The target is a NUDIX hydrolase, or possibly one domain of it.

Target sequence: MMKRVFSAGGVVYKFENGDLKILLISTKEGKAWALPKGLIEKGENSKETALREIKEETGIDGKIVDEIGETSYWFVMDGEKYFKTVKYFLVEYTGGEITPQWEINSAEWFSPDEAVEKITYKTDREILKKAIEKIYGQNIKS

Starting nanobody, numbered sequentially along the chain: DVQLVESGGGLVQPGGSLRLSCAASESTISAFVMAWYRQGPGEQRELVAVILISGITSYADSVKGRFTISRDNAKNMVYLLMSNLRPEDTAVYYCNRGRQSPWGQGTQVTVSS

Predicted structure:
């Protein structure tokens, strides 16, 4: 029997002196770099979850400016099959300073080149590439 | 002041190929993200492809597998190789330094039988 898990997260970006920076978190005792995300809680929609998890994991405030996409994969834990779906949003930095998670998580701003190289999982890397595309596609209507 | 000049557009039959060029005459492009955009008839300008400083690329879904962005930093050039062209690729194509430069005149691509 396969159980379903739903999470939401985001690619948080800012422009600092004209340079694009992307927020990644370190997970798994520093062995993995990933996008901030977490489980959707009862009574939350996915946008609320993404902003909450970004704030909880990194100390960063943001606003959602676009949807990026979803990732899905399955895994086995304790003999049970799980199917995990993560919905990702494009999130513009609005404030806050990185408040590192004490023992198991850290967060850093990276250039887009560094972020693509650093990110551990292929599915996250594809989301990140799409996010970069969307960032550079913004505000070109005129 | 940075000026980017697009060229290489033209009339081509469906299934054909073109290579667009983007020349920067007075500044290097090596320190910048470069991108191609297009604007079709009655449409808003949209991103087509982006190439990062390291050479990492990303593409709009509508052109994946058909278009290739590249850069030649020694020649101060950016290219867009377009293959298997379709009528819906008809547009004025523009290059830009990651939205950080003025828009040029663009180069017209017309795909018609």

All structures and outcomes described here are computational predictions, and none has been measured in an experiment.

The first candidate makes two substitutions in the binder's CDR2, L to I at position 52 and S to T at position 54. L52 rests against the target's P112, D113 and I132, while S54 hydrogen-bonds to D113 through both backbone and side chain. The candidate is expected to be a much weaker binder than the starting design, which remains the parent. No reliable pose emerges. Both new side chains branch near the backbone and may crowd the target helix, but either could be responsible.

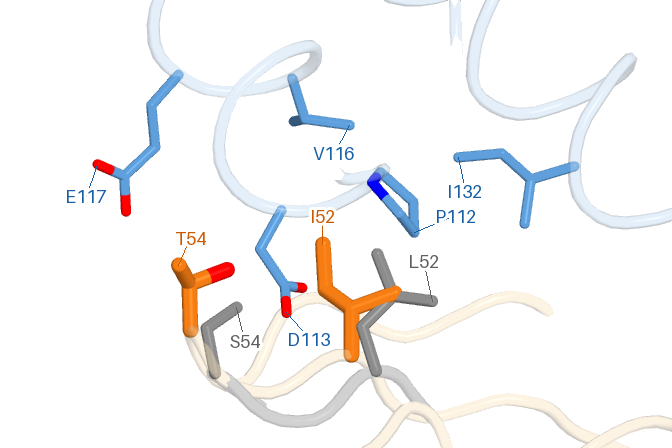
Substitutions at 52 and 54 near the target's P112, D113 and I132, with old side chains gray, new ones orange and target residues blue. These views use one predicted model apiece and draw its polar contacts as dashes; the description keeps to bonds found in a majority of the models.

Next comes S to F at position 58, in CDR2, where the serine hydrogen-bonds to the backbone of the target's K129. The result is a predicted gain, and this candidate becomes the parent. F58 lies against K129 and I132, although the binder's L52 loses I132 and its A60 loses a hydrogen bond to the target's E133. Covering I132 and the aliphatic stem of K129 with a ring probably outweighs these losses.

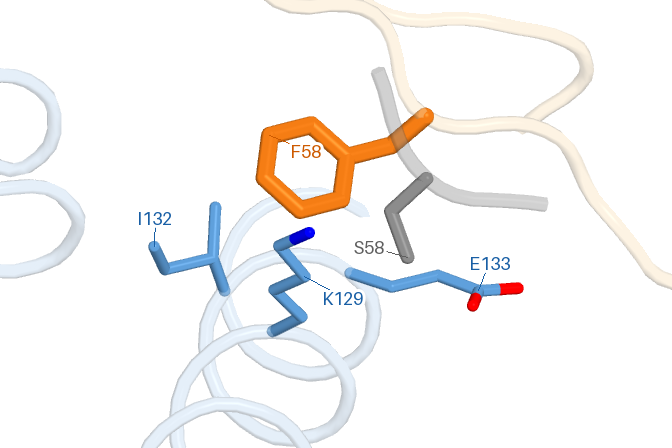
S to F at position 58, with the target's K129, I132 and E133.

The binder's V50, also in CDR2, sits against the target's Y136. Changing V to K at position 50 is predicted to diminish binding sharply, so the parent is kept. The model cannot place this candidate with confidence. A long, charged side chain is probably hard to bury where a compact, nonpolar one meets the tyrosine.

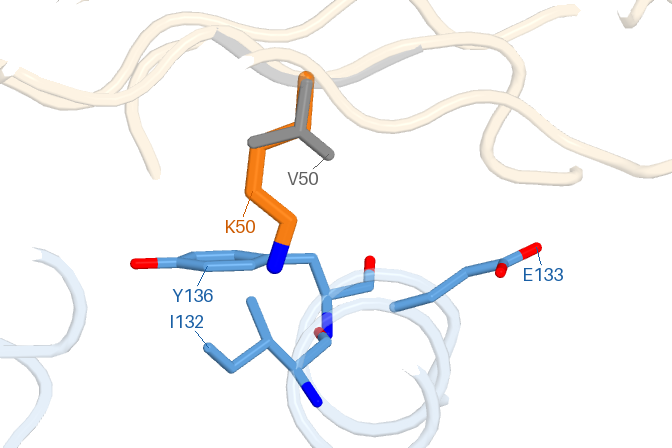
V to K at position 50, overlaid on the parent's pose, with the target's I132, E133 and Y136.

L to I at position 52 is now tried alone, replacing a leucine that touches the target's P112 and D113. The predicted effect is strongly negative, and the leucine stays. I52 keeps D113 but no longer reaches P112, and a new contact between the binder's W103 and the target's S142 does not compensate. The two residues are isomers, so shape seems to matter here beyond hydrophobicity.

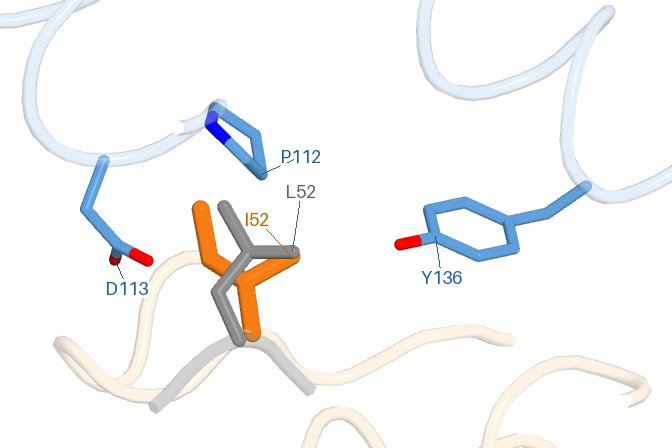
L to I at position 52, with the target's P112, D113 and Y136.

In CDR3, one candidate combines G to E at position 98 with R to K at position 99. G98 only grazes the target's F15 and Y136, whereas R99 lies against F15, Y136, Q138 and I140 and hydrogen-bonds to the I135 backbone. This is a far poorer predicted binder and is set aside. E98 touches Y136 but comes close to the target's negatively charged D19. K99 bonds to the backbones of I135 and Q138 without the arginine's packing. Charge repulsion and lost packing may both contribute.

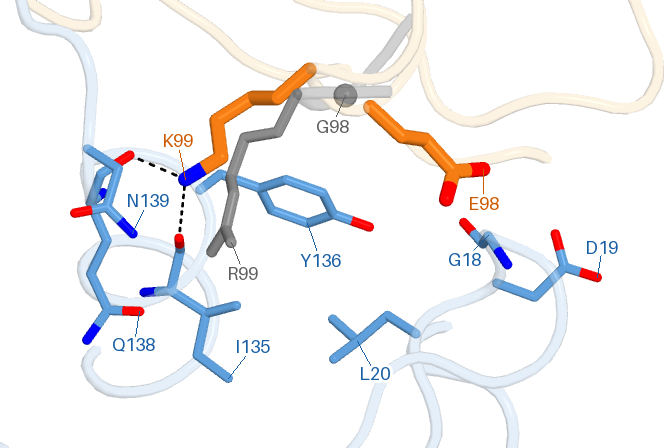
Substitutions at 98 and 99, with the target's D19, I135, Y136 and Q138.

Another pairs I to V at position 53, a CDR2 residue that just brushes the target's D113, with R to Y at position 99, where the arginine reaches from F15 to I140. It is expected to be a stronger binder, and both substitutions pass into the new parent. V53 remains marginal, while Y99 settles against F15 and G18. The binder's R97 also gains G18, though its R45 and W103 lose the target's I140. The larger contact changes accompany position 99, but the credit cannot be divided.

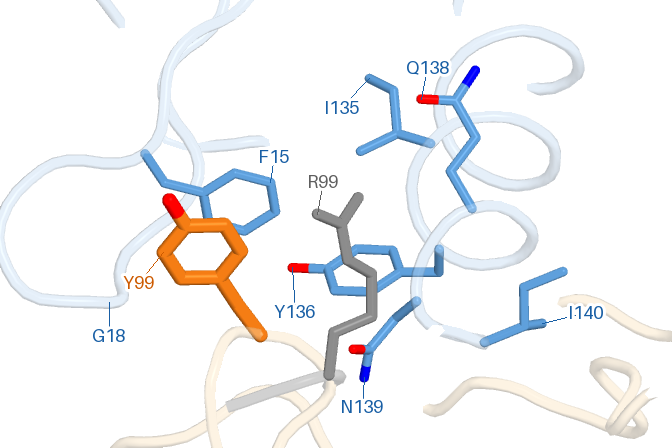
R to Y at position 99, with the target's F15, G18, Y136 and I140.

F to E at position 58 replaces the ring that covers the target's K129 and I132. A large predicted loss follows, and F58 is retained. There is no dependable pose to inspect. Although glutamate might pair with K129, it would cover I132 poorly and bring a negative charge near the target's E133.

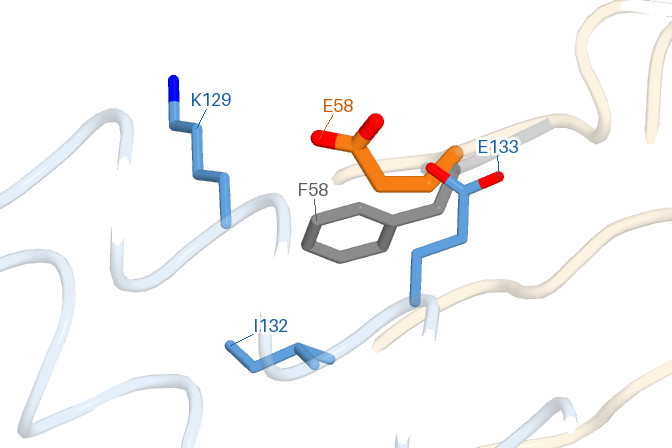
F to E at position 58, overlaid on the parent's pose, with the target's K129, I132 and E133.

With L to P at position 52, the candidate exchanges the side chain resting on the target's P112 and D113. It is expected to be a far weaker binder than the parent and is dropped. The nanobody docks differently, with P52 against the target's F83. Proline shortens the side chain and constrains the backbone, which may undo the original fit of CDR2.

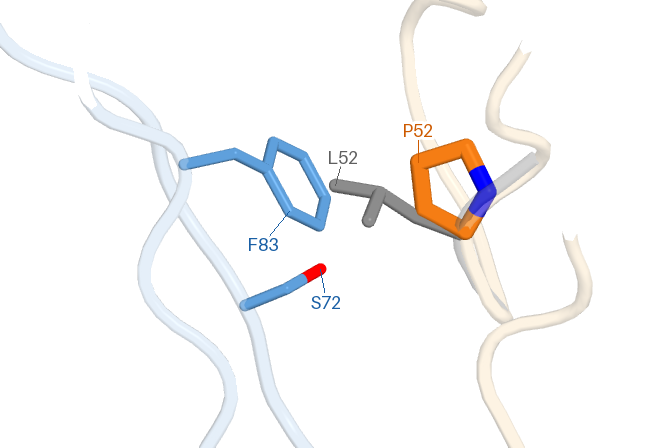
L to P at position 52, with the parent overlaid on the candidate's pose and the target's S72 and F83 drawn.

L to R at position 52 is tested together with Y to F at position 99. In the parent, L52 meets the target's P112 and D113, and Y99 meets F15 and G18. The pair is predicted to diminish binding greatly, and neither is kept. No convincing complex forms in the model. Arginine may be too long and polar for the leucine's site despite the nearby D113, but removing the tyrosine hydroxyl could also matter.

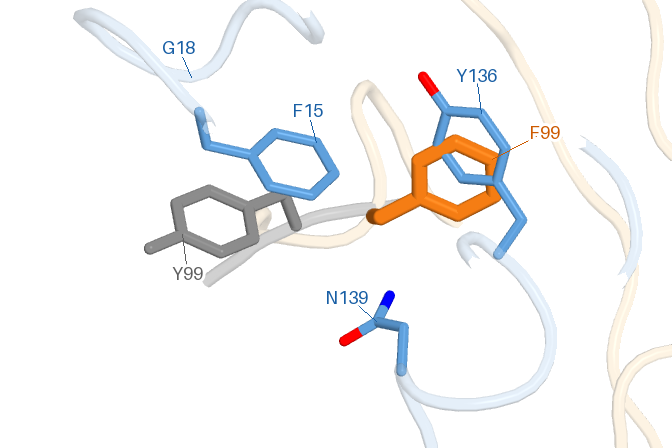
Y to F at position 99, overlaid on the parent's pose, with the target's F15, G18 and Y136.

Two CDR2 substitutions follow, L to Y at position 52 and Y to F at position 59. L52 contacts the target's P112 and D113, while Y59 hardly reaches E133. The predicted effect is heavily negative, leaving the parent in place. The docking is uncertain. A bulky ring at 52 seems the likelier cause, given how peripheral position 59 is, although neither substitution is tested alone.

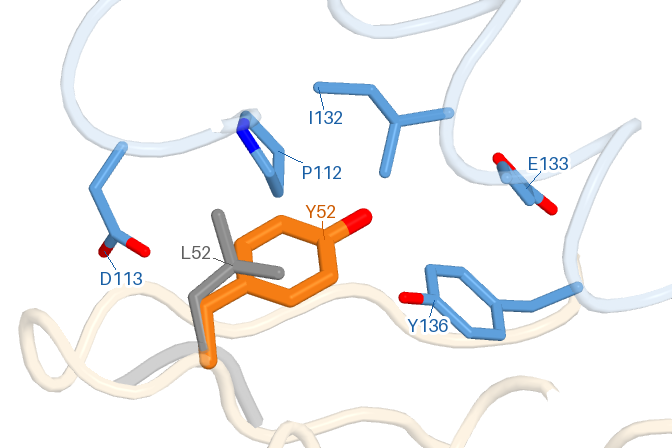
L to Y at position 52, overlaid on the parent's pose, with the target's P112, D113 and I132.

L to P at position 52 returns alongside Y to T at position 99, altering the residues that touch the target's P112 and D113 and its F15 and G18, respectively. This candidate is a much poorer predicted binder and is not carried forward. It finds no trustworthy pose. Proline alone already brings a large predicted loss, so little can be learned about threonine.

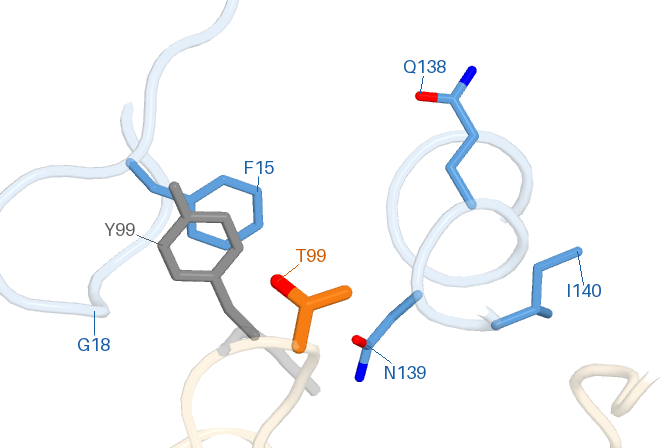
Y to T at position 99, overlaid on the parent's pose, with the target's F15, G18 and N139.

V to M at position 33, in CDR1, is combined with Y to F at position 99. V33 leans on the target's Y136, and Y99 on F15 and G18. The outcome is a steep predicted loss, and the parent stands. The model again settles on no clear binding mode. Methionine may overfill the space beside Y136, but F99 has now appeared in two such candidates and cannot be ruled out.

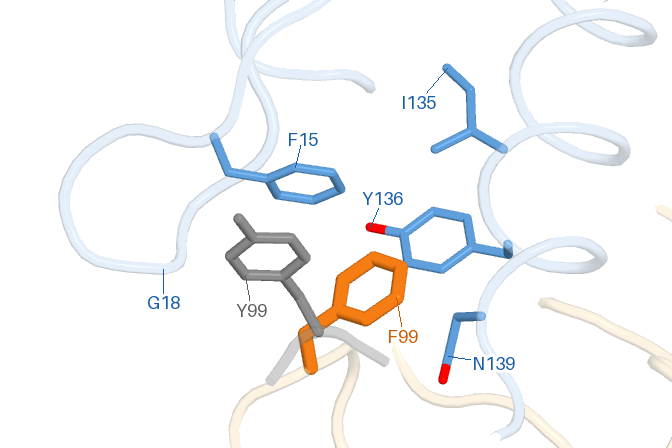
Y to F at position 99, with the target's F15, G18 and Y136.

The next candidate carries L to F at position 52 and F to T at position 58, where the old residues cover the target's P112 and D113 and its K129 and I132. It is expected to be a much weaker binder, so both are discarded. Without a credible pose, the explanation is tentative: phenylalanine may crowd one site while threonine leaves the other exposed.

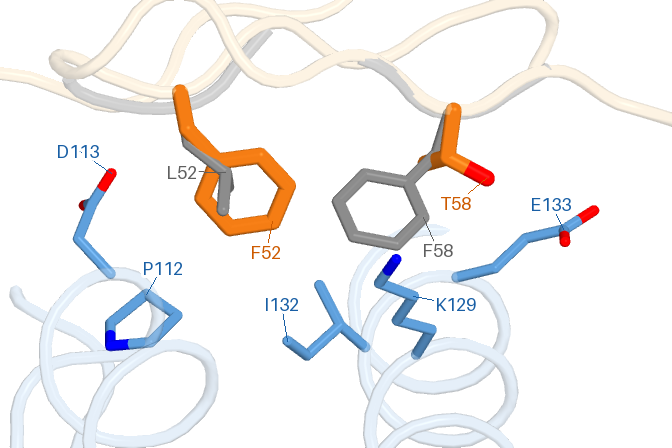
Substitutions at 52 and 58, overlaid on the parent's pose, with the target's P112, D113, K129 and I132.

In the current parent, the backbone of G98 hydrogen-bonds to the target's N139. G to S at position 98 yields a poorer predicted binder, and glycine stays. S98 bonds to the target's G18 backbone instead, and the binder's R97 loses both its G18 contact and its salt bridge to D19. Even a small side chain here appears to shift CDR3 away from useful contacts.

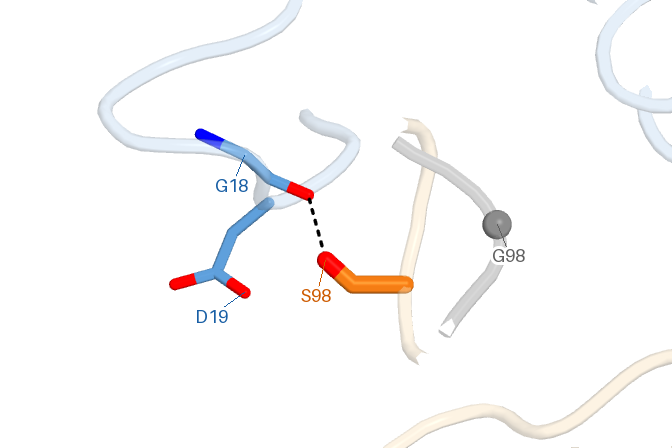
G to S at position 98, with the parent overlaid on the candidate's pose and the target's G18 and D19 drawn.

R to G at position 97 and G to E at position 98 together replace the CDR3 residues that engage the target's G18, D19 and N139. The predicted effect is strongly negative, and the parent is unchanged. G97 makes no lasting contact, while E98 bonds to the target's L20 backbone and presses against D19. Trading a salt bridge for neighbouring like charges probably explains the loss.

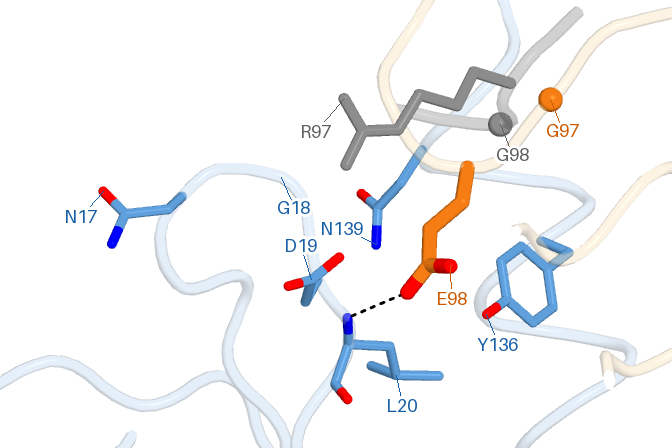
Substitutions at 97 and 98, with the target's G18, D19, L20 and N139.

Y to G at position 99 removes the ring lying against the target's F15 and G18. This is predicted to boost binding, and the candidate takes over as parent. G99 forms a backbone-to-backbone hydrogen bond with the target's K141, and the binder's W103 regains I140, although R97 no longer touches G18. Glycine likely lets the target's C-terminal tail lie closer to CDR3, which seems worth more than the ring's contacts.

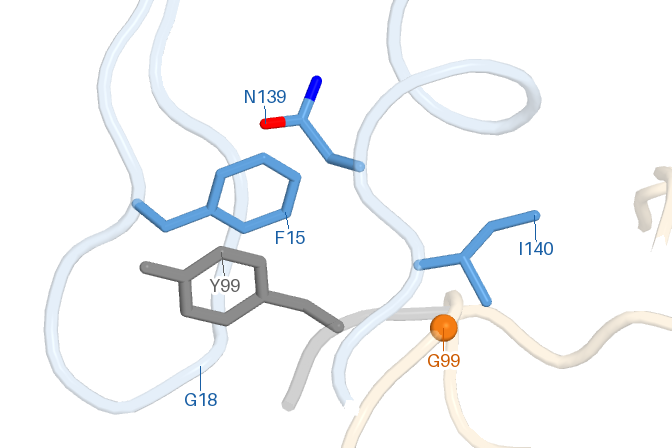
Y to G at position 99, with the target's F15, G18, N139 and I140.

S to M at position 54 replaces a serine that touches the target's D113 and bonds to it through both backbone and hydroxyl. Predicted binding is essentially unchanged, and the parent is kept. M54 preserves the backbone bond and the packing, while the binder's Q100 loses contact with the target's G18. The hydroxyl therefore seems dispensable.

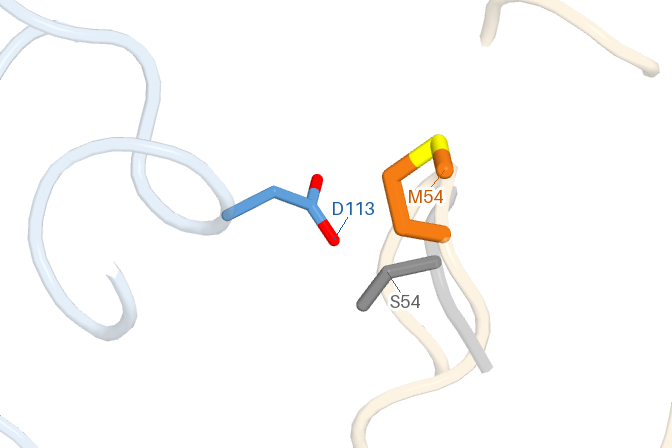
S to M at position 54, with the target's D113.

The best design overall carries I to V at position 53, S to F at position 58 and R to G at position 99. It is a far better predicted binder than the starting nanobody, with a confidently modelled interface.

Final sequence: DVQLVESGGGLVQPGGSLRLSCAASESTISAFVMAWYRQGPGEQRELVAVILVSGITFYADSVKGRFTISRDNAKNMVYLLMSNLRPEDTAVYYCNRGGQSPWGQGTQVTVSS

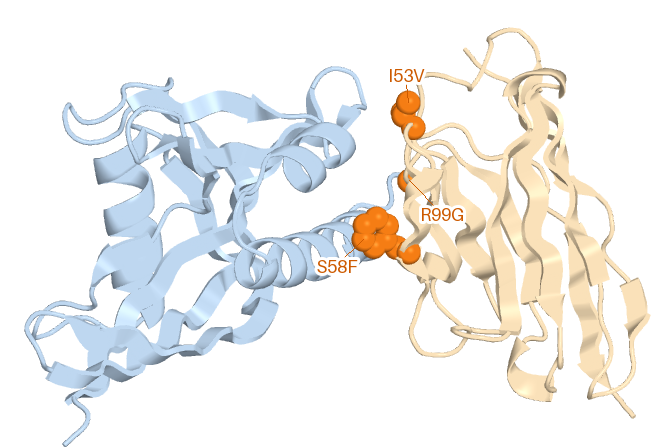
The final complex, with the target pale blue, the binder pale orange and side chains that differ from the start as orange spheres.

On the target's helices, the predictions favor closely fitted nonpolar side chains. The target's Y136 is surrounded by the binder's V33, L47 and V50, with Y37 bonding to its backbone, and lysine at 50 is to be avoided. Binder position 58 favors phenylalanine over serine or glutamate for covering K129 and I132. Position 52 favors leucine against P112 and D113: isoleucine and proline each bring large predicted losses, as do the paired candidates containing arginine or an aromatic residue there. Position 54 accepts serine or methionine, both keeping the backbone bond to D113.

Along the target's loops, the predictions favor R97 paired with the target's D19, followed by glycines at binder positions 98 and 99. That arrangement lets CDR3 bond to the tail's backbone while W103 covers the target's I140. Side chains at 98 are best avoided, especially an acidic one facing D19.